Changing a nanobody against a bacterial DUF5659 domain-containing protein

The target is a bacterial DUF5659 domain-containing protein, possibly just one domain of it: MGSSNAPPSCDGNYRTSDIYFAAFLKTAGVTFIGTEVDEEDQRRTVFLFENTETMRDLRNKYFNRTAKVAALSYADEVKALKSMTFGGGRRQGGG

The starting nanobody, numbered sequentially rather than by an antibody scheme: QVQLVESGGGSAQPGGSLRLSCAVSGSGSIIQNVGWFRQAPGKQRELVARIFSNVDYINYADSVKGRFTISRDNGWNTVYLQSNSLKPEDSAVYYCNVRVRNIITGESADYWGQGTQVTVSS

Folding the sequences together gives this model.
Amino acid sequence: MGSSNAPPSCDGNYRTSDIYFAAFLKTAGVTFIGTEVDEEDQRRTVFLFENTETMRDLRNKYFNRTAKVAALSYADEVKALKSMTFGGGRRQGGG
Amino acid sequence: QVQLVESGGGSAQPGGSLRLSCAVSGSGSIIQNVGWFRQAPGKQRELVARIFSNVDYINYADSVKGRFTISRDNGWNTVYLQSNSLKPEDSAVYYCNVRVRNIITGESADYWGQGTQVTVSS
């Protein structure tokens, strides 16, 4: 099991604070794992996704500006993720 | 809520073709992607092809590129896997998988068919 035997919840996840890219991934159905508070900026939410070949291909399409997405579905996911950022750390930790 | 009906499996000669169909029905859910997976005896289930509805993306396993084509009708009622140039190593149970987003809760869920056998004679 070499050095790659890190816990699944920490190892191999994709992290992004780009809420619009995160919404794109959610719209496509890439598995959303949850959120963390940014270590460098505690006001910033970090979104976690499975780090699969599919996610990386979609990332390439998104940042190369060649991705196409269903407009209302994307807007819904943007709104959902934005609702997770207000008081995110406290609300996620304490409910 | 979501129902899957697979069809089109059967026997083929090497070099032959089969067309698999996955009929998808249900309400209150938005299809995010539909995939075909396969599992041979003693092996792990593997992705064959996946087509995405809300983004313009199709993924194929390397072992089937150029031979298999995934497609769908206009309404996403049926997703097809056209399997050409079949080889004995393509013999497996083929499963349809649909990933949906629930309109009300926003949560994603996977649904699996019961599978359809594809047998390519050696």

All structures and binding effects here are model predictions, so experiments might show something different.

Round 1. The binder takes R50V and N59Y in CDR2, where both old residues only graze target T54. Adding the pair should, by prediction, make binding tighter, so this becomes the reference. V50 makes no lasting contact, while Y59 lies against target E53 and T54 and hydrogen bonds to E53. Binder F52 also shifts from target T54 to L58. The ring probably covers this helix better, though neither change is tested alone.

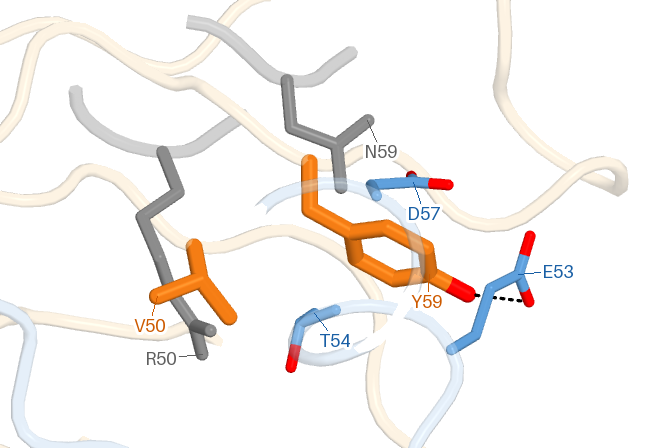
N59Y and R50V near target E53, T54 and D57, with old side chains gray, new ones orange and target residues blue. Each close-up shows one of several predicted models, with close polar atoms joined by dashes; the description keeps to bonds found in a majority of the models.

Round 2. Next come Y57E and Y59F. Binder Y57 rests on target T54, D57, L58 and K61 and hydrogen bonds to D57, while Y59 covers target E53 and T54. Once both changes are in, predicted affinity is much lower, and the model cannot place the binder reliably. Plausibly, glutamate gives up the ring's coverage and brings negative charge near target D57.

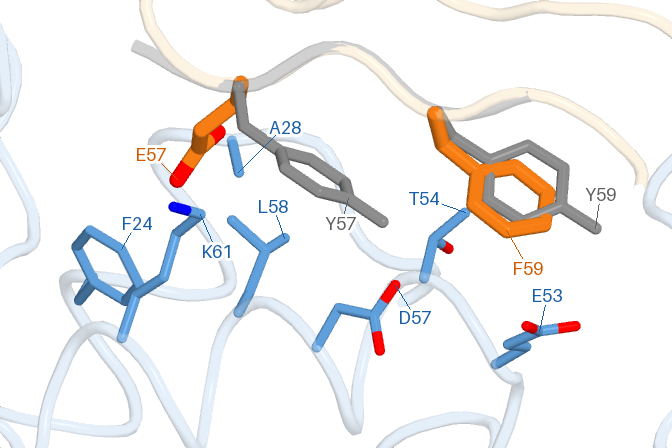
Y57E and Y59F overlaid on the reference pose, near target E53, T54, D57, L58 and K61.

Round 3. Y59F now comes with D110S in CDR3. Y59 hydrogen bonds to target E53, and D110 has no stable contact. What the pair does, basically, is leave predicted binding as it was, so the reference stays. F59 still covers target E53 and T54, and S110 stays clear, though binder Y57 loses target T54 and binder R99 loses its bond to target T31. The hydroxyl at 59 looks dispensable, which points to Y57E in round 2.

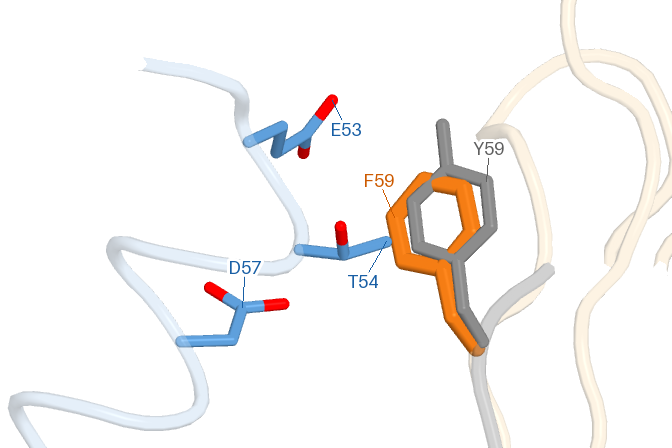
Y59F beside target E53, T54 and D57.

Round 4. The changes are Y57F and R101K. Y57 hydrogen bonds to target D57, and R101 in CDR3 forms a salt bridge with target E77. Adding them is expected to make binding about the same, and neither is kept. F57 loses that hydrogen bond and target T54 but holds D57, L58 and K61, while K101 retains the bridge. A ring and a positive charge seem sufficient here.

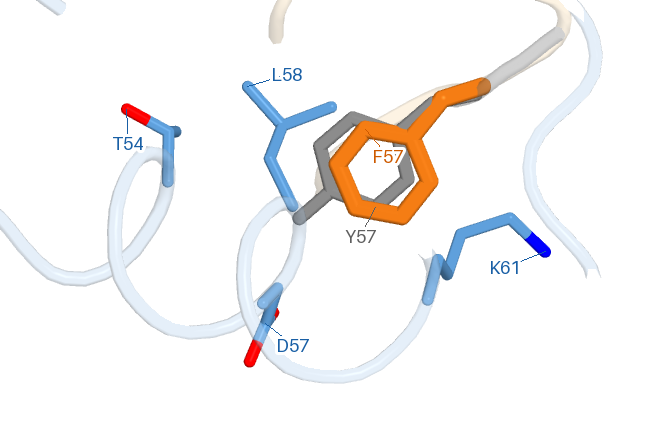
Y57F among target T54, D57, L58 and K61.

Round 5. This round combines D56E and R99Q. Binder D56 shares a backbone hydrogen bond with target K68, and R99 sits against target G29, bonding to its backbone and to T31. With both changes in the sequence, computed affinity is far lower, and no dependable binding geometry emerges. Glutamine may not reach arginine's partners, or glutamate may disturb CDR2; the effects cannot be separated.

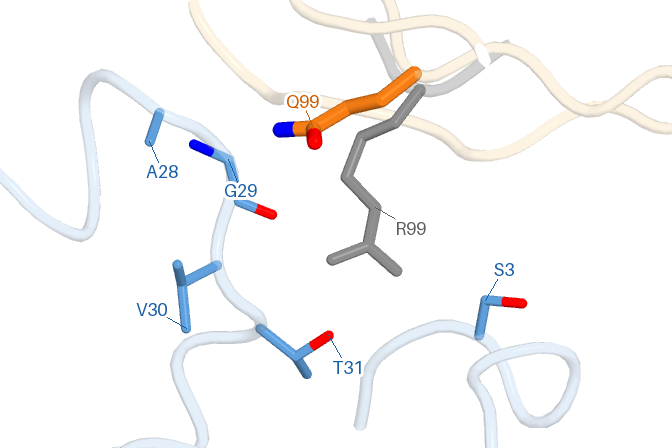
R99Q overlaid on the reference pose, near target A28, G29, V30 and T31.

Round 6. Here the binder gets F52L and D110E. F52 in CDR2 leans on target A28 and L58, while D110 has no regular partner. What these changes do is reduce predicted binding. L52 only brushes those residues, and E110 stays clear. Binder N33, D56 and R99 lose hydrogen bonds to target A28, K68 and T31 respectively, although binder N54 gains one to target T27 and binder V55 reaches target L58. Leucine may underfill the ring's space.

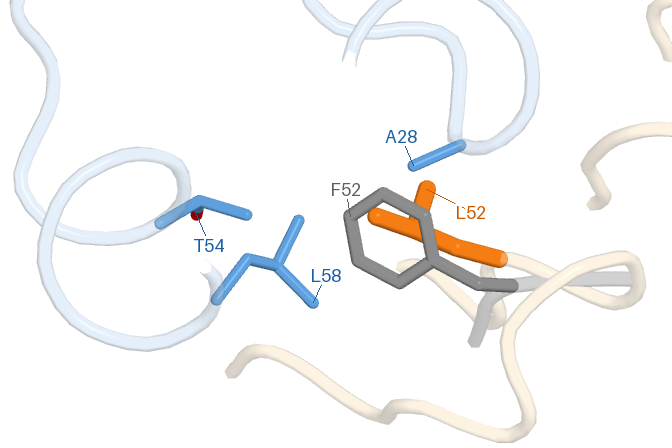
F52L beside target A28, T54 and L58.

Round 7. Y59R and R99T replace the ring over target E53 and T54 and the arginine bonded to target G29 and T31. Adding them should make modelled binding weaker, and the binder's placement becomes uncertain. Threonine is probably too short for R99's bonds, and any attraction between R59 and target E53 does not rescue the pair.

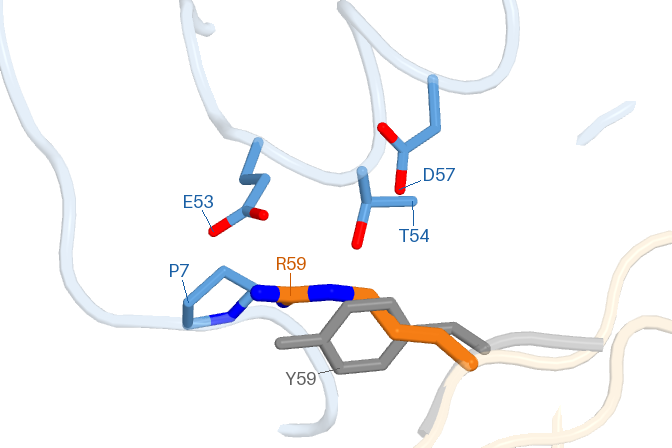
Y59R near target E53, T54 and D57.

Round 8. D56S changes a single binder residue, whose contact is a backbone hydrogen bond with target K68. Once serine is in, predicted affinity is much lower, with no trustworthy pose. The contacts don't explain this, since serine has the same backbone. Aspartate may shape the loop or complement nearby target lysines.

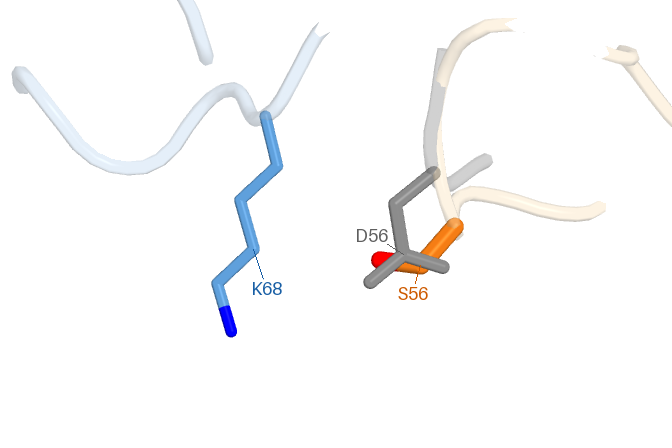
D56S overlaid on the reference pose, beside target K68.

Round 9. The pair is N54D and Y57R. Binder N54 in CDR2 touches target T27 and A70, sharing a backbone hydrogen bond with A70, while Y57 spans target T54, D57, L58 and K61. What the pair does is sharply reduce predicted binding, leaving the docking unresolved. Burying a charge at 54 could be costly, as could losing the ring at 57.

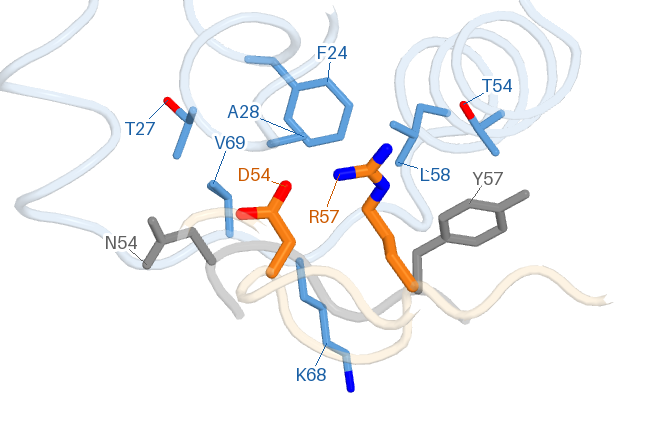
N54D and Y57R overlaid on the reference pose, near target T27, A28, T54 and L58.

Round 10. V55F comes with R101K. Binder V55 nestles against target F24 and A28, and R101 pairs with target E77. Adding both is predicted to make binding far weaker, and the model settles on no convincing complex. Since R101K was tolerated in round 4, the likelier cause is phenylalanine crowding a valine-sized space.

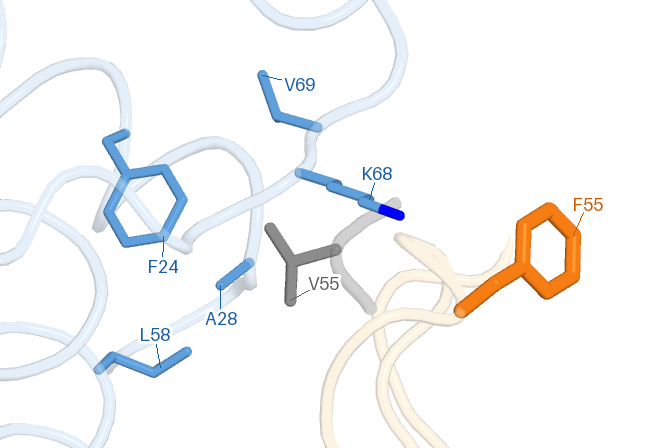
V55F overlaid on the reference pose, near target F24, A28, L58 and V69.

Round 11. N54L alone replaces the binder asparagine lying against target T27 and A70. Once it is in the sequence, predicted affinity is much higher, making this the reference. Leucine keeps the same neighbors and the backbone bond to target A70, so no new contact explains the gain. A nonpolar side chain probably suits their methyl groups and is easier to bury than an amide.

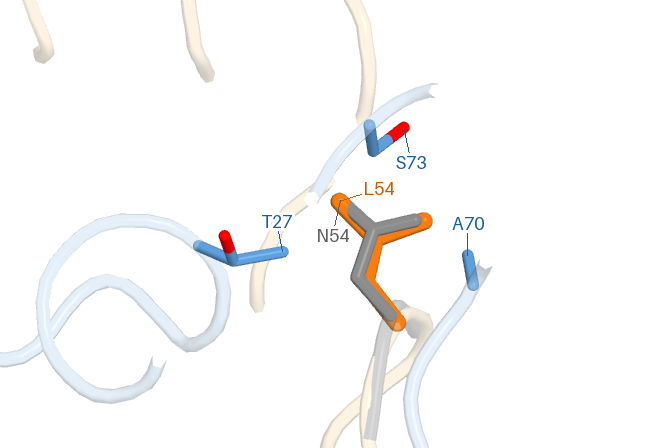
N54L beside target T27, A70 and S73.

Round 12. S53A and I58T change two CDR2 residues without persistent target contacts. What they do, basically, is boost predicted binding, and both enter the reference. Neither new residue engages the target, but binder D56 gains a salt bridge and a backbone hydrogen bond with target K61, plus contact with target A67. One or both changes may help position the loop.

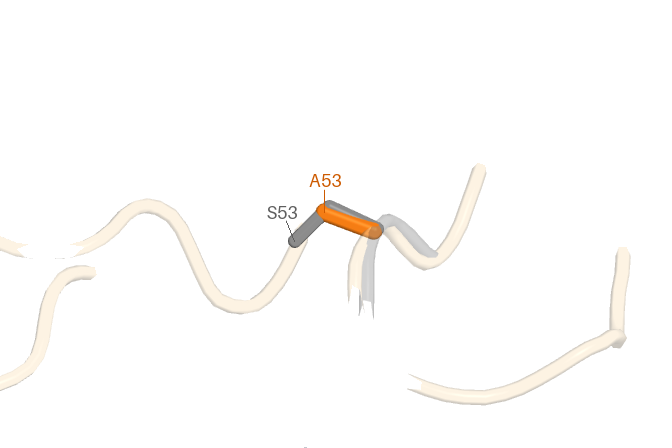
S53A, with no target residue close enough to draw.

Round 13. F52L now goes in alone, replacing a ring that touches target A28, T54 and L58. Adding it should make computed binding weaker. Leucine keeps only target L58. Binder N33 loses its bond to target A28, binder D56 loses its links to target K61, and binder R101 ends up near the like-charged target K26. As in round 6, the ring appears to support neighboring contacts.

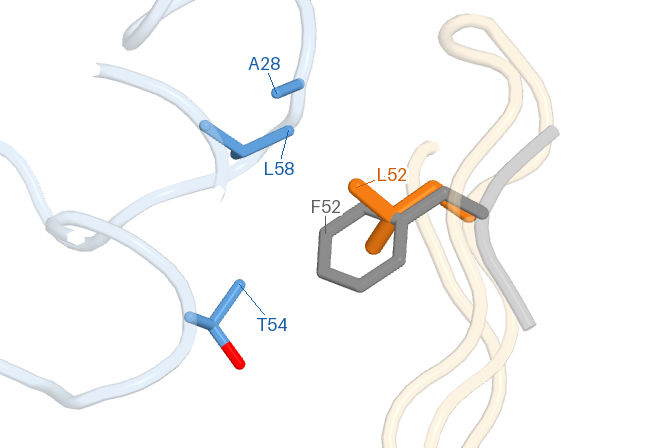
F52L near target A28, T54 and L58.

Round 14. F52T and Y57W alter both binder rings that meet target T54 and L58. Once they are in, expected affinity is far lower, and the binding arrangement is unclear. Threonine likely leaves a gap, and tryptophan may be too bulky, but either could be responsible.

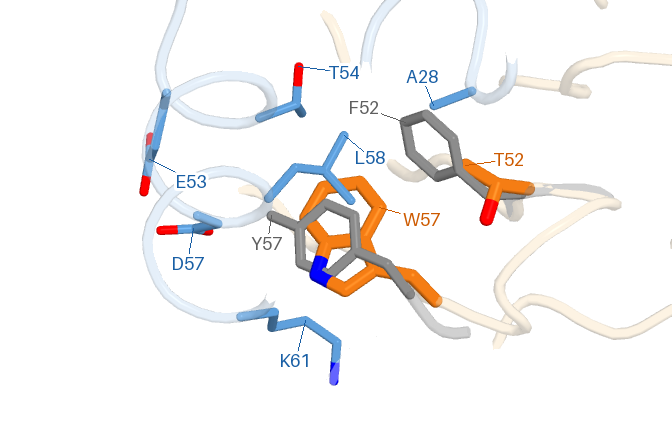
F52T and Y57W overlaid on the reference pose, near target A28, T54, D57, L58 and K61.

Round 15. Y57P and R101Q replace the ring spanning target T54, D57, L58 and K61 and the arginine paired with target E77. What they do is greatly reduce predicted binding, with no reliable fit to inspect. Proline removes the ring's broad surface and may distort CDR2, while neutral glutamine cannot form the salt bridge.

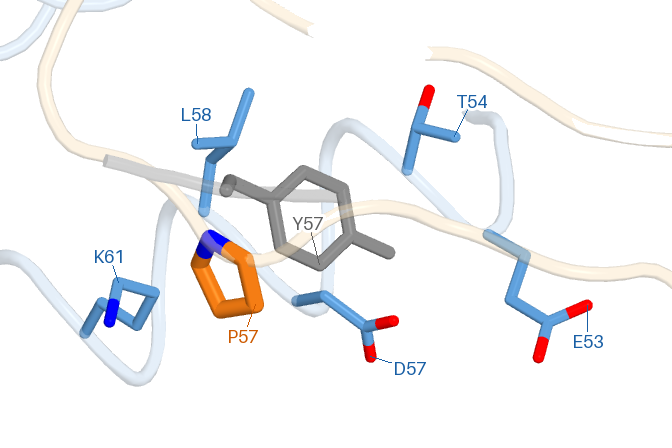
Y57P overlaid on the reference pose, near target T54, D57, L58 and K61.

Round 16. Y57N alone replaces that same binder tyrosine, which also hydrogen bonds to target D57. Adding it is predicted to make binding weaker. N57 bonds to target D57 and K61 and touches L58, and binder Y59 picks up target D57, but binder D56 loses target K61 and A67. Hydrogen bonds apparently cannot substitute for the ring's coverage.

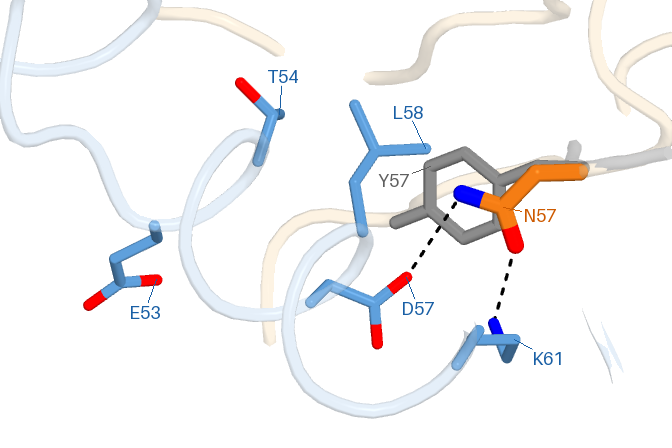
Y57N near target T54, D57, L58 and K61.

The best design comes from round 12 and carries R50V, S53A, N54L, I58T and N59Y. It has a confidently modelled interface and is predicted to bind far better than the start: QVQLVESGGGSAQPGGSLRLSCAVSGSGSIIQNVGWFRQAPGKQRELVAVIFALVDYTYYADSVKGRFTISRDNGWNTVYLQSNSLKPEDSAVYYCNVRVRNIITGESADYWGQGTQVTVSS

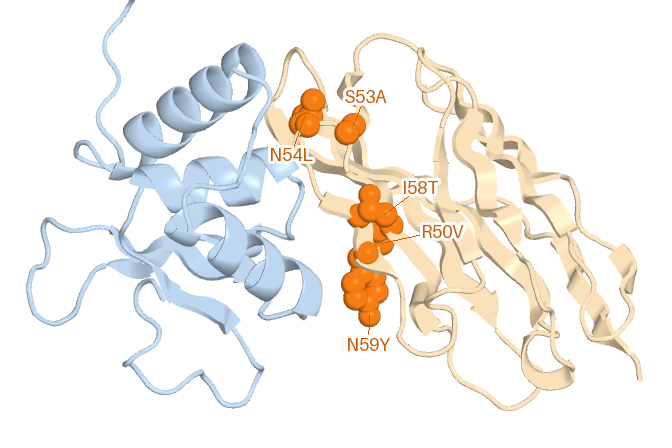
The whole final complex, with the target pale blue, the binder pale orange and side chains that differ from the start as orange spheres.

For this target, the predictions favor an interface carried mainly by CDR2. Binder position 54 prefers leucine against target T27 and A70, and 55 suits a small hydrophobic residue beside target F24, A28 and V69. Phenylalanine at 52 covers target A28, T54 and L58, while tyrosine or phenylalanine at 57 and 59 covers the target helix from E53 to K61. Aspartate at 56 links to target K61 and K68, possibly helped by binder A53 and T58.

Around that core, the predictions support keeping R99 against target G29 and T31 and a positive charge at 101 for target E77. Binder Q32 and N33 in CDR1 bond to the target backbone at K26 and A28, though neither is varied. The clearest things to avoid are leucine at 52, serine at 56 and asparagine at 57. Bulk at 55, charge at 54 or 57, tryptophan or proline at 57 and shorter residues at 99 also look unfavorable, but that evidence comes only from paired changes.